Biochemist: Which surface of the target does this binder cover?

Structural biologist: A mostly greasy patch built from neighbouring helices and a short loop, with a few positive charges around it. The target is an anti-sigma factor antagonist from Thermotogales, one of a family that controls transcription by binding anti-sigma factors. The binder is a nanobody, a single antibody domain that reaches its target mainly through three loops, CDR1 to CDR3. Every structure and every ranking we discuss is computed by a prediction model; nothing has been measured at the bench.

Biochemist: Here are the two chains, each numbered sequentially from its first residue.
Target sequence: MQKSVMGDVVKFVIPEELELTNAQQIKKMIYEDAFEKGFKKVILDFSKTKYIDSTGLGVMVAIHKQALMNAGAVVFLHLDSNIKNLLKMTALDRILNIYDNEEEAVEFLNK
Starting nanobody: EVQLVESGGGVVQPGGSLRLSCVASRIGYRIDVGAWYRQTPGNQRDWLATILDPGLTAYADSVKGRFTVSRDNAKNTVYLQMNSLRPEDTALYYCRDVLGGYWGQGTLVTVSS

Structure prediction before any mutation:
């Protein structure tokens, strides 16, 4: 999983799928490489991601909640239309921070 | 297997209030993302509200300002406080565990003068 650091913002590129077989390992990597290292501003880049199941959705929710507990935020960047529709059907699109532009995502995280 | 159990439905006059509750049947099972829906005969279930944690909520426009979703983590219970009820709020109300995909059996709310 690709990781990059831009000042106090850390970005992770999510793989093609986020689902039952990989979701807990991805969550663990983000916890270890962002939250345990003191990052409060996280970008999850879904530009390569084509599929998310309910386990993957649970990881997104868990990361969102952990960032808020740390007085920070996570942005979900470049979700494709099928994944946005999944979030809309569950109304999570009204709670999660969803962006299609990285500069706007960074502006949100810096507020 | 997890069963969600709604309670608190009943008959109320317009302008009245009701509080619905939802618990999971399995001790120790946590509803991580709770949601409320309602359904009238012949129609699909309409989404009303979703809660992740206190203050992490979303509402349908039709109920915003009148309904409040909340939760008590110690009791593992999700609530829907319904105020200023109208006859068009008459429906079968369902709790959903969004991540688990479970539905409750529904609790009937009737608003009539």
């Amino acid at each position: 999983m690709q990781k990059s650091v831009m000042g106090d913002v850390v970005k992770f590129v999510i793989p093609e799928e986020l689902e039952l077989t990989n979701a807990q390992q991805i969550k663990k990597m983000i916890y270890e490489d962002a939250f345990e290292k003191g990052f409060k501003k996280v970008i999850l880049d879904f530009s390569k991601t084509k599929y998310i199941d309910s386990t993957g959705l649970g990881v997104m929710v868990a990361i969102h909640k952990q960032a808020l507990m740390n007085a920070g935020a996570v942005v979900f960047l470049h979700l494709d239309s099928n994944i946005k529709n999944l979030l809309k059907m569950t109304a999570l699109d009204r709670i999660l921070n969803i962006y299609d532009n990285e500069e706007e995502a960074v502006e949100f995280l810096n507020k | 297997e997890v069963q969600l159990v709604e309670s608190g439905g009943g008959v109320v006059q317009p302008g009245g209030s009701l509080r619905l509750s939802c618990v999971a049947s399995r001790i120790g099972y946590r509803i991580d993302v709770g949601a409320w829906y309602r359904q009238t005969p012949g129609n699909q279930r309409d989404w009303l509200a979703t809660i992740l944690d206190p203050g992490l909520t979303a509402y349908a426009d039709s109920v915003k300002g009148r309904f409040t979703v909340s939760r008590d983590n110690a009791k593992n219970t999700v609530y829907l406080q319904m105020n200023s009820l109208r006859p068009e709020d008459t429906a079968l109300y369902y709790c959903r565990d969004v991540l688990g995909g479970y539905w409750g059996q529904g609790t009937l709310v009737t608003v009539s003068s």
What holds them together at the start?

Structural biologist: In the model, CDR2 does much of the work. The binder's Leu52 packs on the target's Val61, Lys65 and Ile95, Asp53 forms a salt bridge with Lys65, and Ala58 sits on Arg94 and Ile95. From CDR3, Leu99 covers Leu57 and Gly58, while Val98 touches Thr90. That is our first baseline.

Biochemist: Round 1 is T50H, in CDR2. How does it rank against the baseline in binding the target?

Structural biologist: Below it, by a wide predicted margin, so the baseline stays. Thr50 packs on the target's Ile95, but the model finds no dependable placement for His50. Histidine is bulkier, and my inference is that there is little room for it.

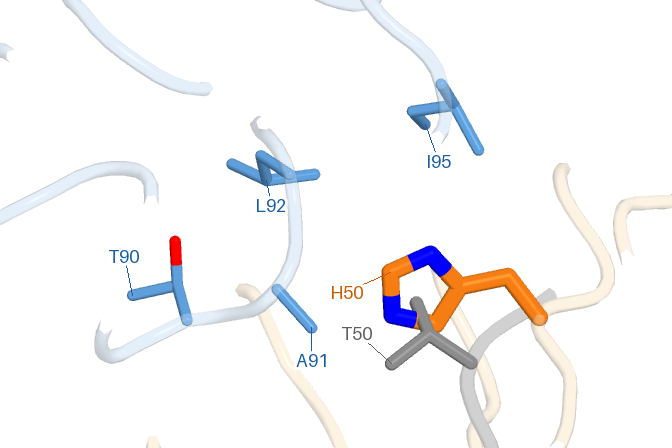
T50H, with the old side chain in gray, the new one in orange and the target's Thr90, Ala91, Leu92 and Ile95 in blue. Here and below, any dashes link polar atoms that lie close in one sampled model; the text follows the consensus of the predictions, so the two can differ.

Biochemist: Round 2 is L52I, also in CDR2. Is it a downgrade from the baseline?

Structural biologist: No, a predicted upgrade, and it becomes the new baseline. Ile52 keeps Leu52's contacts with the target's Val61, Lys65 and Ile95 and adds Leu92. Nearby, the binder's Thr50 side chain now hydrogen-bonds to the backbone of the target's Thr90. Isoleucine is just as greasy but branches closer to the backbone, which may suit this spot better.

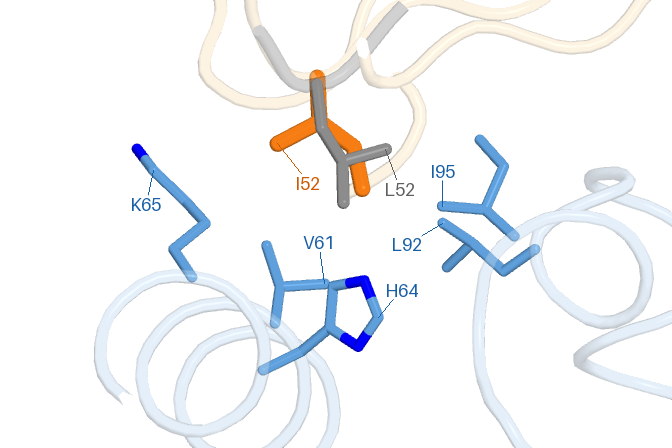
L52I beside the target's Val61, His64, Lys65, Leu92 and Ile95.

Biochemist: Round 3 is V98W, in CDR3. Briefly, what does it do to binding?

Structural biologist: It impairs it, and the predicted loss is large. The baseline is unchanged. Val98 packs on the target's Thr90, whereas Trp98 gets no trustworthy position. With no contacts to read, the cause stays open; the most I would infer is that the large ring doesn't fit these particular surroundings.

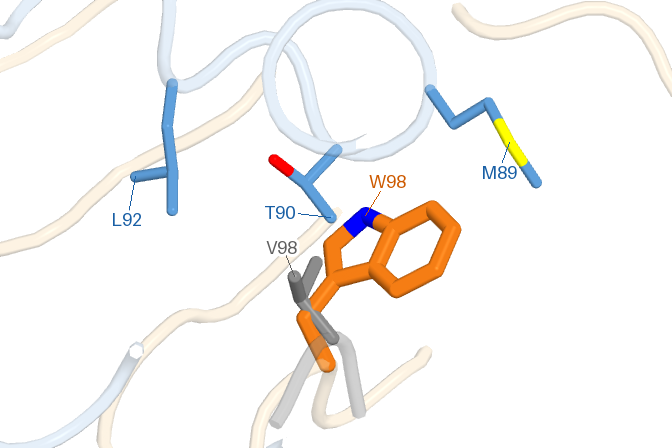
V98W near the target's Met89, Thr90 and Leu92.

Biochemist: Round 4 is L99G, at the neighbouring CDR3 position. Where does it rank?

Structural biologist: Far below the baseline, in prediction, so it is dropped. Leu99 packs on the target's Leu57 and Gly58. Gly99 has no side chain to do that and only grazes Ser54. Losing that greasy contact probably explains the fall.

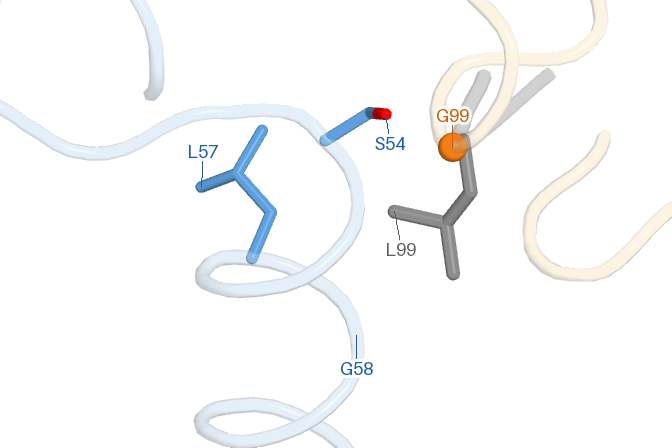
L99G near the target's Ser54, Leu57 and Gly58.

Biochemist: Round 5 is L99F, same position, now with an aromatic ring. Should we call it a downgrade?

Structural biologist: Yes, a large one by the model's estimate, and the baseline holds. Yet Phe99 still packs on the target's Leu57 and Gly58 and even reaches Val61. What disappears is the contact between the binder's Val33 and that same Val61. The bigger ring may be crowding its neighbour out, though that is only an inference.

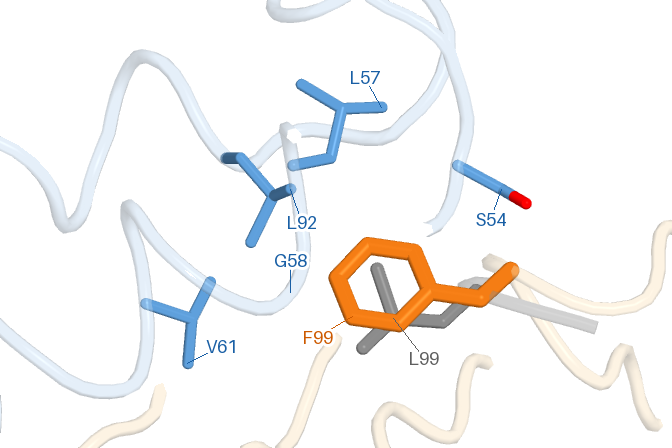
L99F near the target's Ser54, Leu57, Gly58, Val61 and Leu92.

Biochemist: Round 6 pairs D53S with A58D, both in CDR2. Briefly, the effect on binding?

Structural biologist: Strongly impaired, according to the prediction, and the pair is not kept. Asp53 forms a salt bridge with the target's Lys65, and Ala58 packs on Arg94 and Ile95. Neither replacement is placed reliably. Serine has no charge to offer Lys65, and aspartate puts one beside greasy Ile95. Either could hurt, and the pair can't tell us which does.

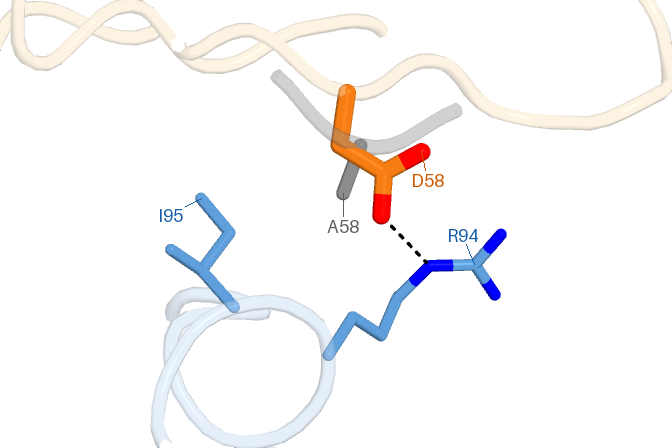
A58D, one of the round's two swaps, near the target's Arg94 and Ile95.

Biochemist: Round 7 is another CDR2 pair, T50R with I52W. How does it rank?

Structural biologist: Well below the baseline in the predictions, so we carry on without it. Thr50 gives up its hydrogen bond to the backbone of the target's Thr90, and Ile52 its packing on Val61, Lys65, Leu92 and Ile95. The model is unsure where Arg50 and Trp52 go. Both are much larger than what they replace, which may be the trouble, but the blame can't be divided.

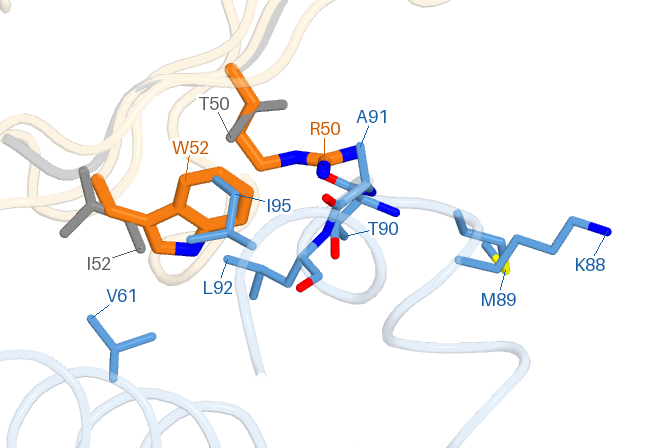
T50R and I52W, laid onto the earlier design's pose, near target residues including Val61, Thr90, Leu92 and Ile95.

Biochemist: Round 8 is T57P, late in CDR2. Upgrade or downgrade?

Structural biologist: A predicted downgrade, clear but not among the largest, and the baseline stays. Thr57 itself makes only a faint contact with the target's Ile95, and Pro57 makes none that lasts. The more telling losses are next door: Thr50's hydrogen bond to the backbone of Thr90 and Ile52's contact with Leu92. Proline is rigid, so it may disturb the loop's shape.

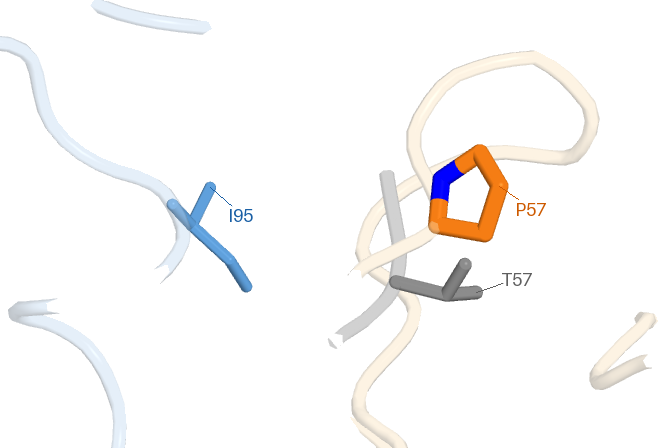
T57P near the target's Ile95.

Biochemist: Round 9 is A58G, in CDR2. Briefly, what happens to binding?

Structural biologist: It is impaired, with a large predicted drop, so Ala58 remains. Alanine packs on the target's Arg94 and Ile95, while glycine merely brushes Ile95. The whole difference is one methyl group, and the likely reading is that this small greasy contact matters.

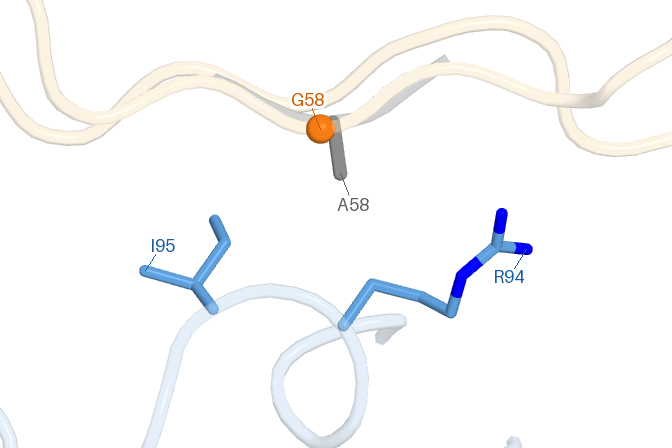
A58G near the target's Arg94 and Ile95.

Biochemist: Round 10 returns to CDR3 with L99P. Where does it stand against the baseline?

Structural biologist: Far below it, as modelled, and it goes no further. Pro99 packs on the target's Ser54 and loses both Leu57 and Gly58, the residues Leu99 covers. A contact with a small polar serine probably doesn't make up for the lost greasy one.

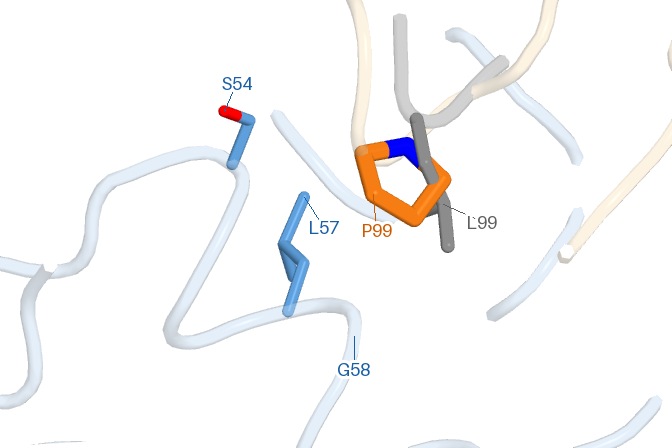
L99P near the target's Ser54, Leu57 and Gly58.

Biochemist: Round 11 combines L56I in CDR2 with V98I in CDR3. Is the pair a downgrade?

Structural biologist: No, essentially a lateral move in the predictions, so the baseline is kept. Ile56 still packs on the target's Leu68, and Ile98 still packs on Thr90. Elsewhere the binder's Asp61 gains a salt bridge with Arg94, while Thr50's hydrogen bond and Ile52's contact with Leu92 are lost. Those changes may roughly cancel.

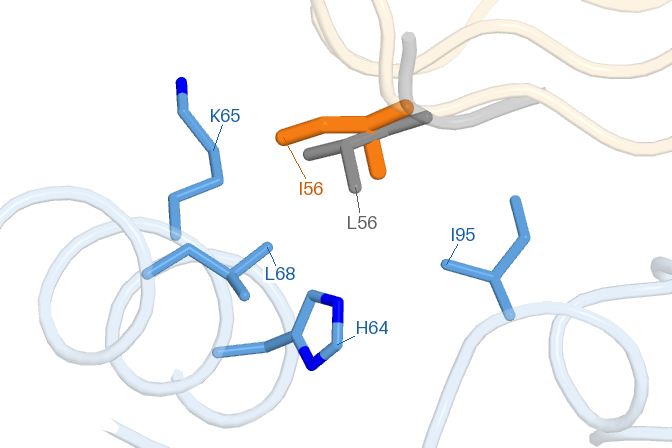
L56I, one of the round's two swaps, near the target's His64, Lys65, Leu68 and Ile95.

Biochemist: Round 12 joins D32E in CDR1 to V98W in CDR3. Briefly, the effect on binding?

Structural biologist: Improved, by the model's reckoning, and the pair becomes the new baseline. Asp32 has no steady contact with the target, but the longer Glu32 forms a salt bridge with Lys65. Trp98 now settles on Met89 and Thr90. Asp53 packs on Lys65, while Val33 lets go of Val61 and Ile52 of Leu92. V98W did badly alone in Round 3, so its value seems to depend on its partner. D32E hasn't been tried alone, so its own share is unknown.

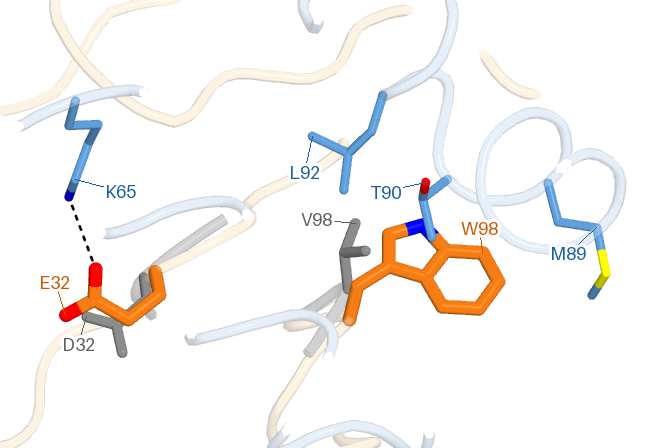
D32E and V98W near the target's Lys65, Met89, Thr90 and Leu92.

Biochemist: Round 13 is Y59V, at the end of CDR2. How does it rank?

Structural biologist: Above the baseline in prediction, so it is carried forward. The contacts don't say why. Residue 59 hydrogen-bonds to the target's Arg94 through its own backbone, before and after, and the only recorded change is that Leu56 loses a contact with Ile95. The tyrosine side chain evidently isn't needed here, at least in the model.

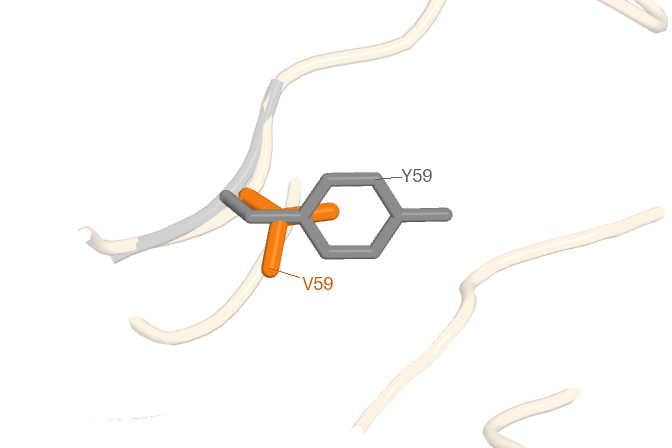
Y59V, with no target residue close enough to be drawn.

Biochemist: Round 14 pairs I52M in CDR2 with L99D in CDR3. A downgrade?

Structural biologist: Yes, a steep one as predicted, and the baseline stands. Ile52 packs on the target's Val61, Lys65 and Ile95, and Leu99 on Leu57 and Gly58. Neither new side chain is placed with any certainty. A charged aspartate is a poor match for Leu57, so I suspect L99D, but the pair doesn't isolate it.

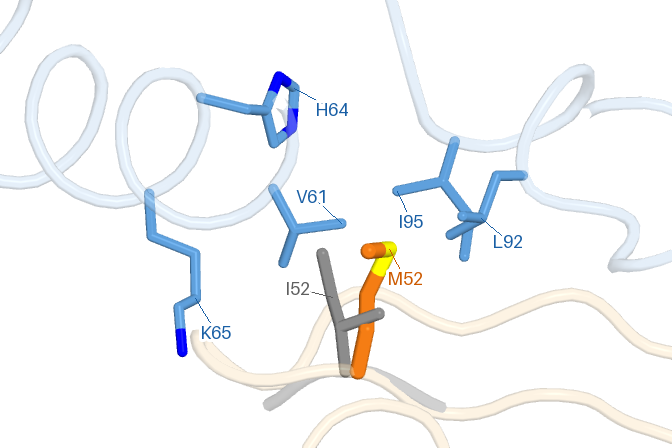
I52M, one of the round's two swaps, laid onto the earlier design's pose near the target's Val61, His64, Lys65, Leu92 and Ile95.

Biochemist: Round 15 is E32Y, in CDR1. Briefly, better or worse binding?

Structural biologist: Much worse, on the model's estimate, so Glu32 stays. Tyr32 gives up the salt bridge with the target's Lys65 and packs on Val61 instead. Asp53 picks up a salt bridge with Lys65 and Ile52 regains Leu92, but Val33 loses Leu92. Those gains don't rescue the design, which suggests that the negative charge at 32 matters.

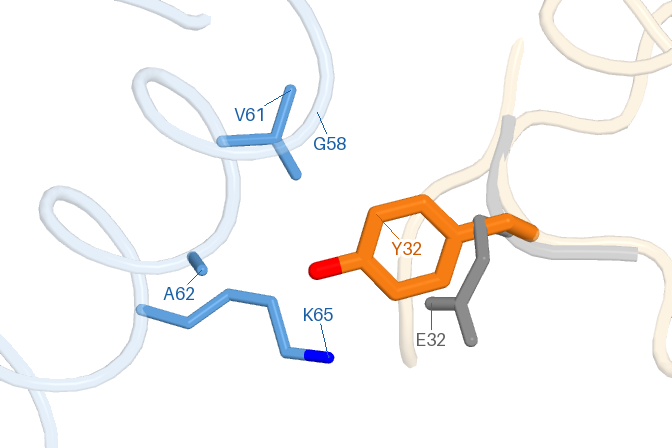
E32Y near the target's Gly58, Val61, Ala62 and Lys65.

Biochemist: Round 16 is I52V with L99Y. Where does that pair rank?

Structural biologist: Far below the baseline, again as a prediction, and it is set aside. The model can't place Val52 or Tyr99 with confidence, so the packing of Ile52 and Leu99 has no clear replacement. Valine is a mild change, while tyrosine is large and aromatic like the phenylalanine of Round 5. That points towards position 99 without proving it.

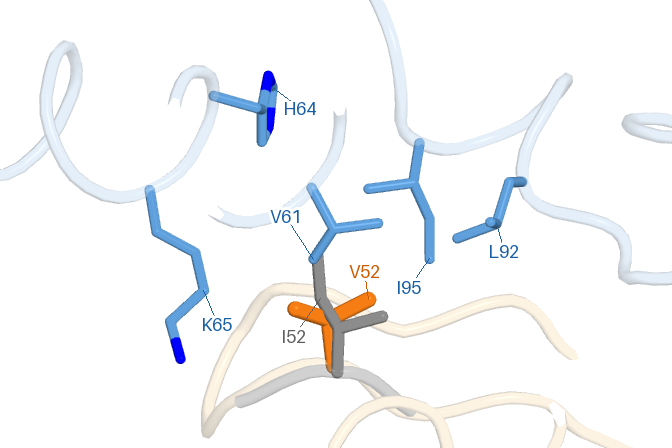
I52V, one of the round's two swaps, near the target's Val61, His64, Lys65, Leu92 and Ile95.

Biochemist: Round 17 is T57Y in CDR2 with L99K in CDR3. Does it count as a downgrade?

Structural biologist: Yes, and a large one in the predictions, so nothing changes in the baseline. Thr57 has little contact to lose, whereas Leu99 has its packing on the target's Leu57 and Gly58. Neither Tyr57 nor Lys99 gets a clear position. A positive charge suits that greasy spot badly, but the two swaps remain tangled.

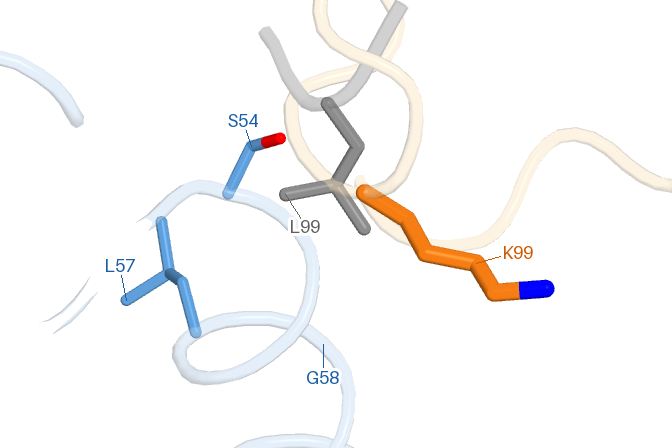
L99K, one of the round's two swaps, near the target's Ser54, Leu57 and Gly58.

Biochemist: Round 18 is W98F, in CDR3. Briefly, its effect?

Structural biologist: It impairs binding, with a big predicted loss, and Trp98 is kept. Phe98 still packs on the target's Thr90 and picks up Leu57 and Leu86, but drops Met89. Ile52 regains Leu92, and Asp53 trades packing on Lys65 for a salt bridge. On paper that looks like a fair exchange, so the contacts don't really explain the fall. The smaller ring may simply fill the space less well.

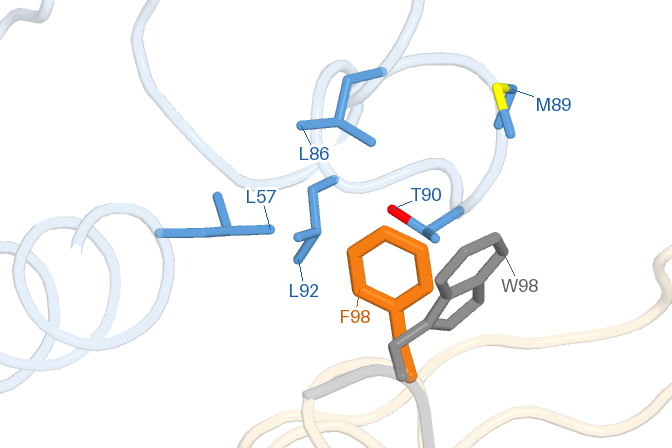
W98F near the target's Leu57, Leu86, Met89, Thr90 and Leu92.

Biochemist: Round 19 is R30Y in CDR1 with D53L in CDR2. How does it rank?

Structural biologist: Far below the baseline, as computed, so it isn't adopted. Arg30 sits near the target's Lys65, like charge near like, and Tyr30 removes that without gaining a steady contact. Leu53 still packs on Lys65 but has no negative charge to offer it. Ile52 gains Leu92 and Val33 loses it. Losing the aspartate's charge is a plausible cause, though the pair leaves it unproven.

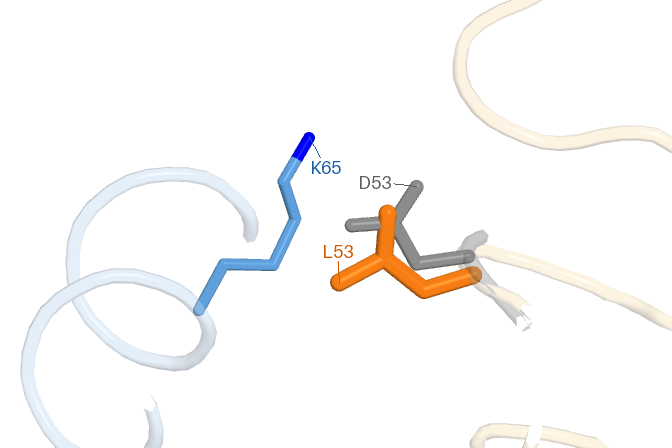
D53L, one of the round's two swaps, near the target's Lys65.

Biochemist: Which design stands at the end?

Structural biologist: The one from Round 13, carrying L52I, D32E, V98W and Y59V. It is predicted to rank far above the starting nanobody, though whether it really binds is unknown.
Final nanobody: EVQLVESGGGVVQPGGSLRLSCVASRIGYRIEVGAWYRQTPGNQRDWLATIIDPGLTAVADSVKGRFTVSRDNAKNTVYLQMNSLRPEDTALYYCRDWLGGYWGQGTLVTVSS

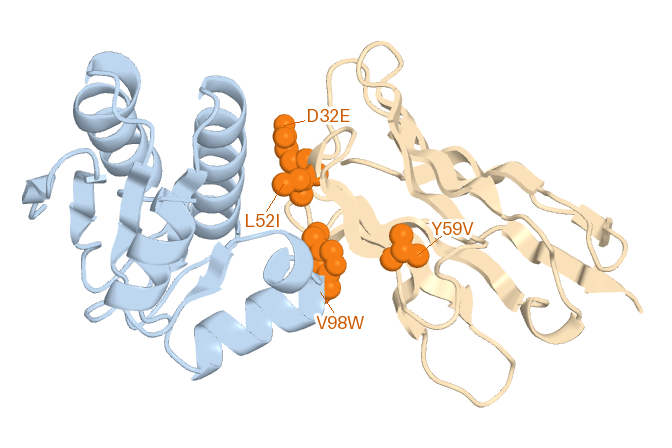
The whole final complex, with the target in pale blue, the binder in pale orange and the side chains that differ from the start as orange spheres.

Biochemist: So what does this target want from a binder?

Structural biologist: The predictions favor a greasy core with negative charge beside it. Leucine at 99 is the firmest lesson: glycine, phenylalanine and proline each fail alone over the target's Leu57 and Gly58, and aspartate, tyrosine and lysine fail in pairs. Position 58 wants alanine's small methyl against Arg94 and Ile95; glycine fails alone, aspartate in a pair. Position 50 wants a compact threonine that can reach the backbone of Thr90, not histidine or, in a pair, arginine.

At 52, isoleucine is favored over leucine for packing on Val61, Lys65 and Ile95; tryptophan, methionine and valine were tried only alongside other swaps, so their failures are less certain. Lys65 calls for negative charge: glutamate at 32 beats tyrosine, and aspartate at 53 looks worth keeping, though it was only ever replaced in pairs.

Tryptophan at 98 suits Met89 and Thr90 when glutamate is at 32, but not in the earlier setting without it, and phenylalanine doesn't replace it. Position 56 seems to accept leucine or isoleucine against Leu68, and valine does better than tyrosine at 59 for reasons the contacts don't show. Avoid proline at 57, and avoid bulk or charge where the fit is already close.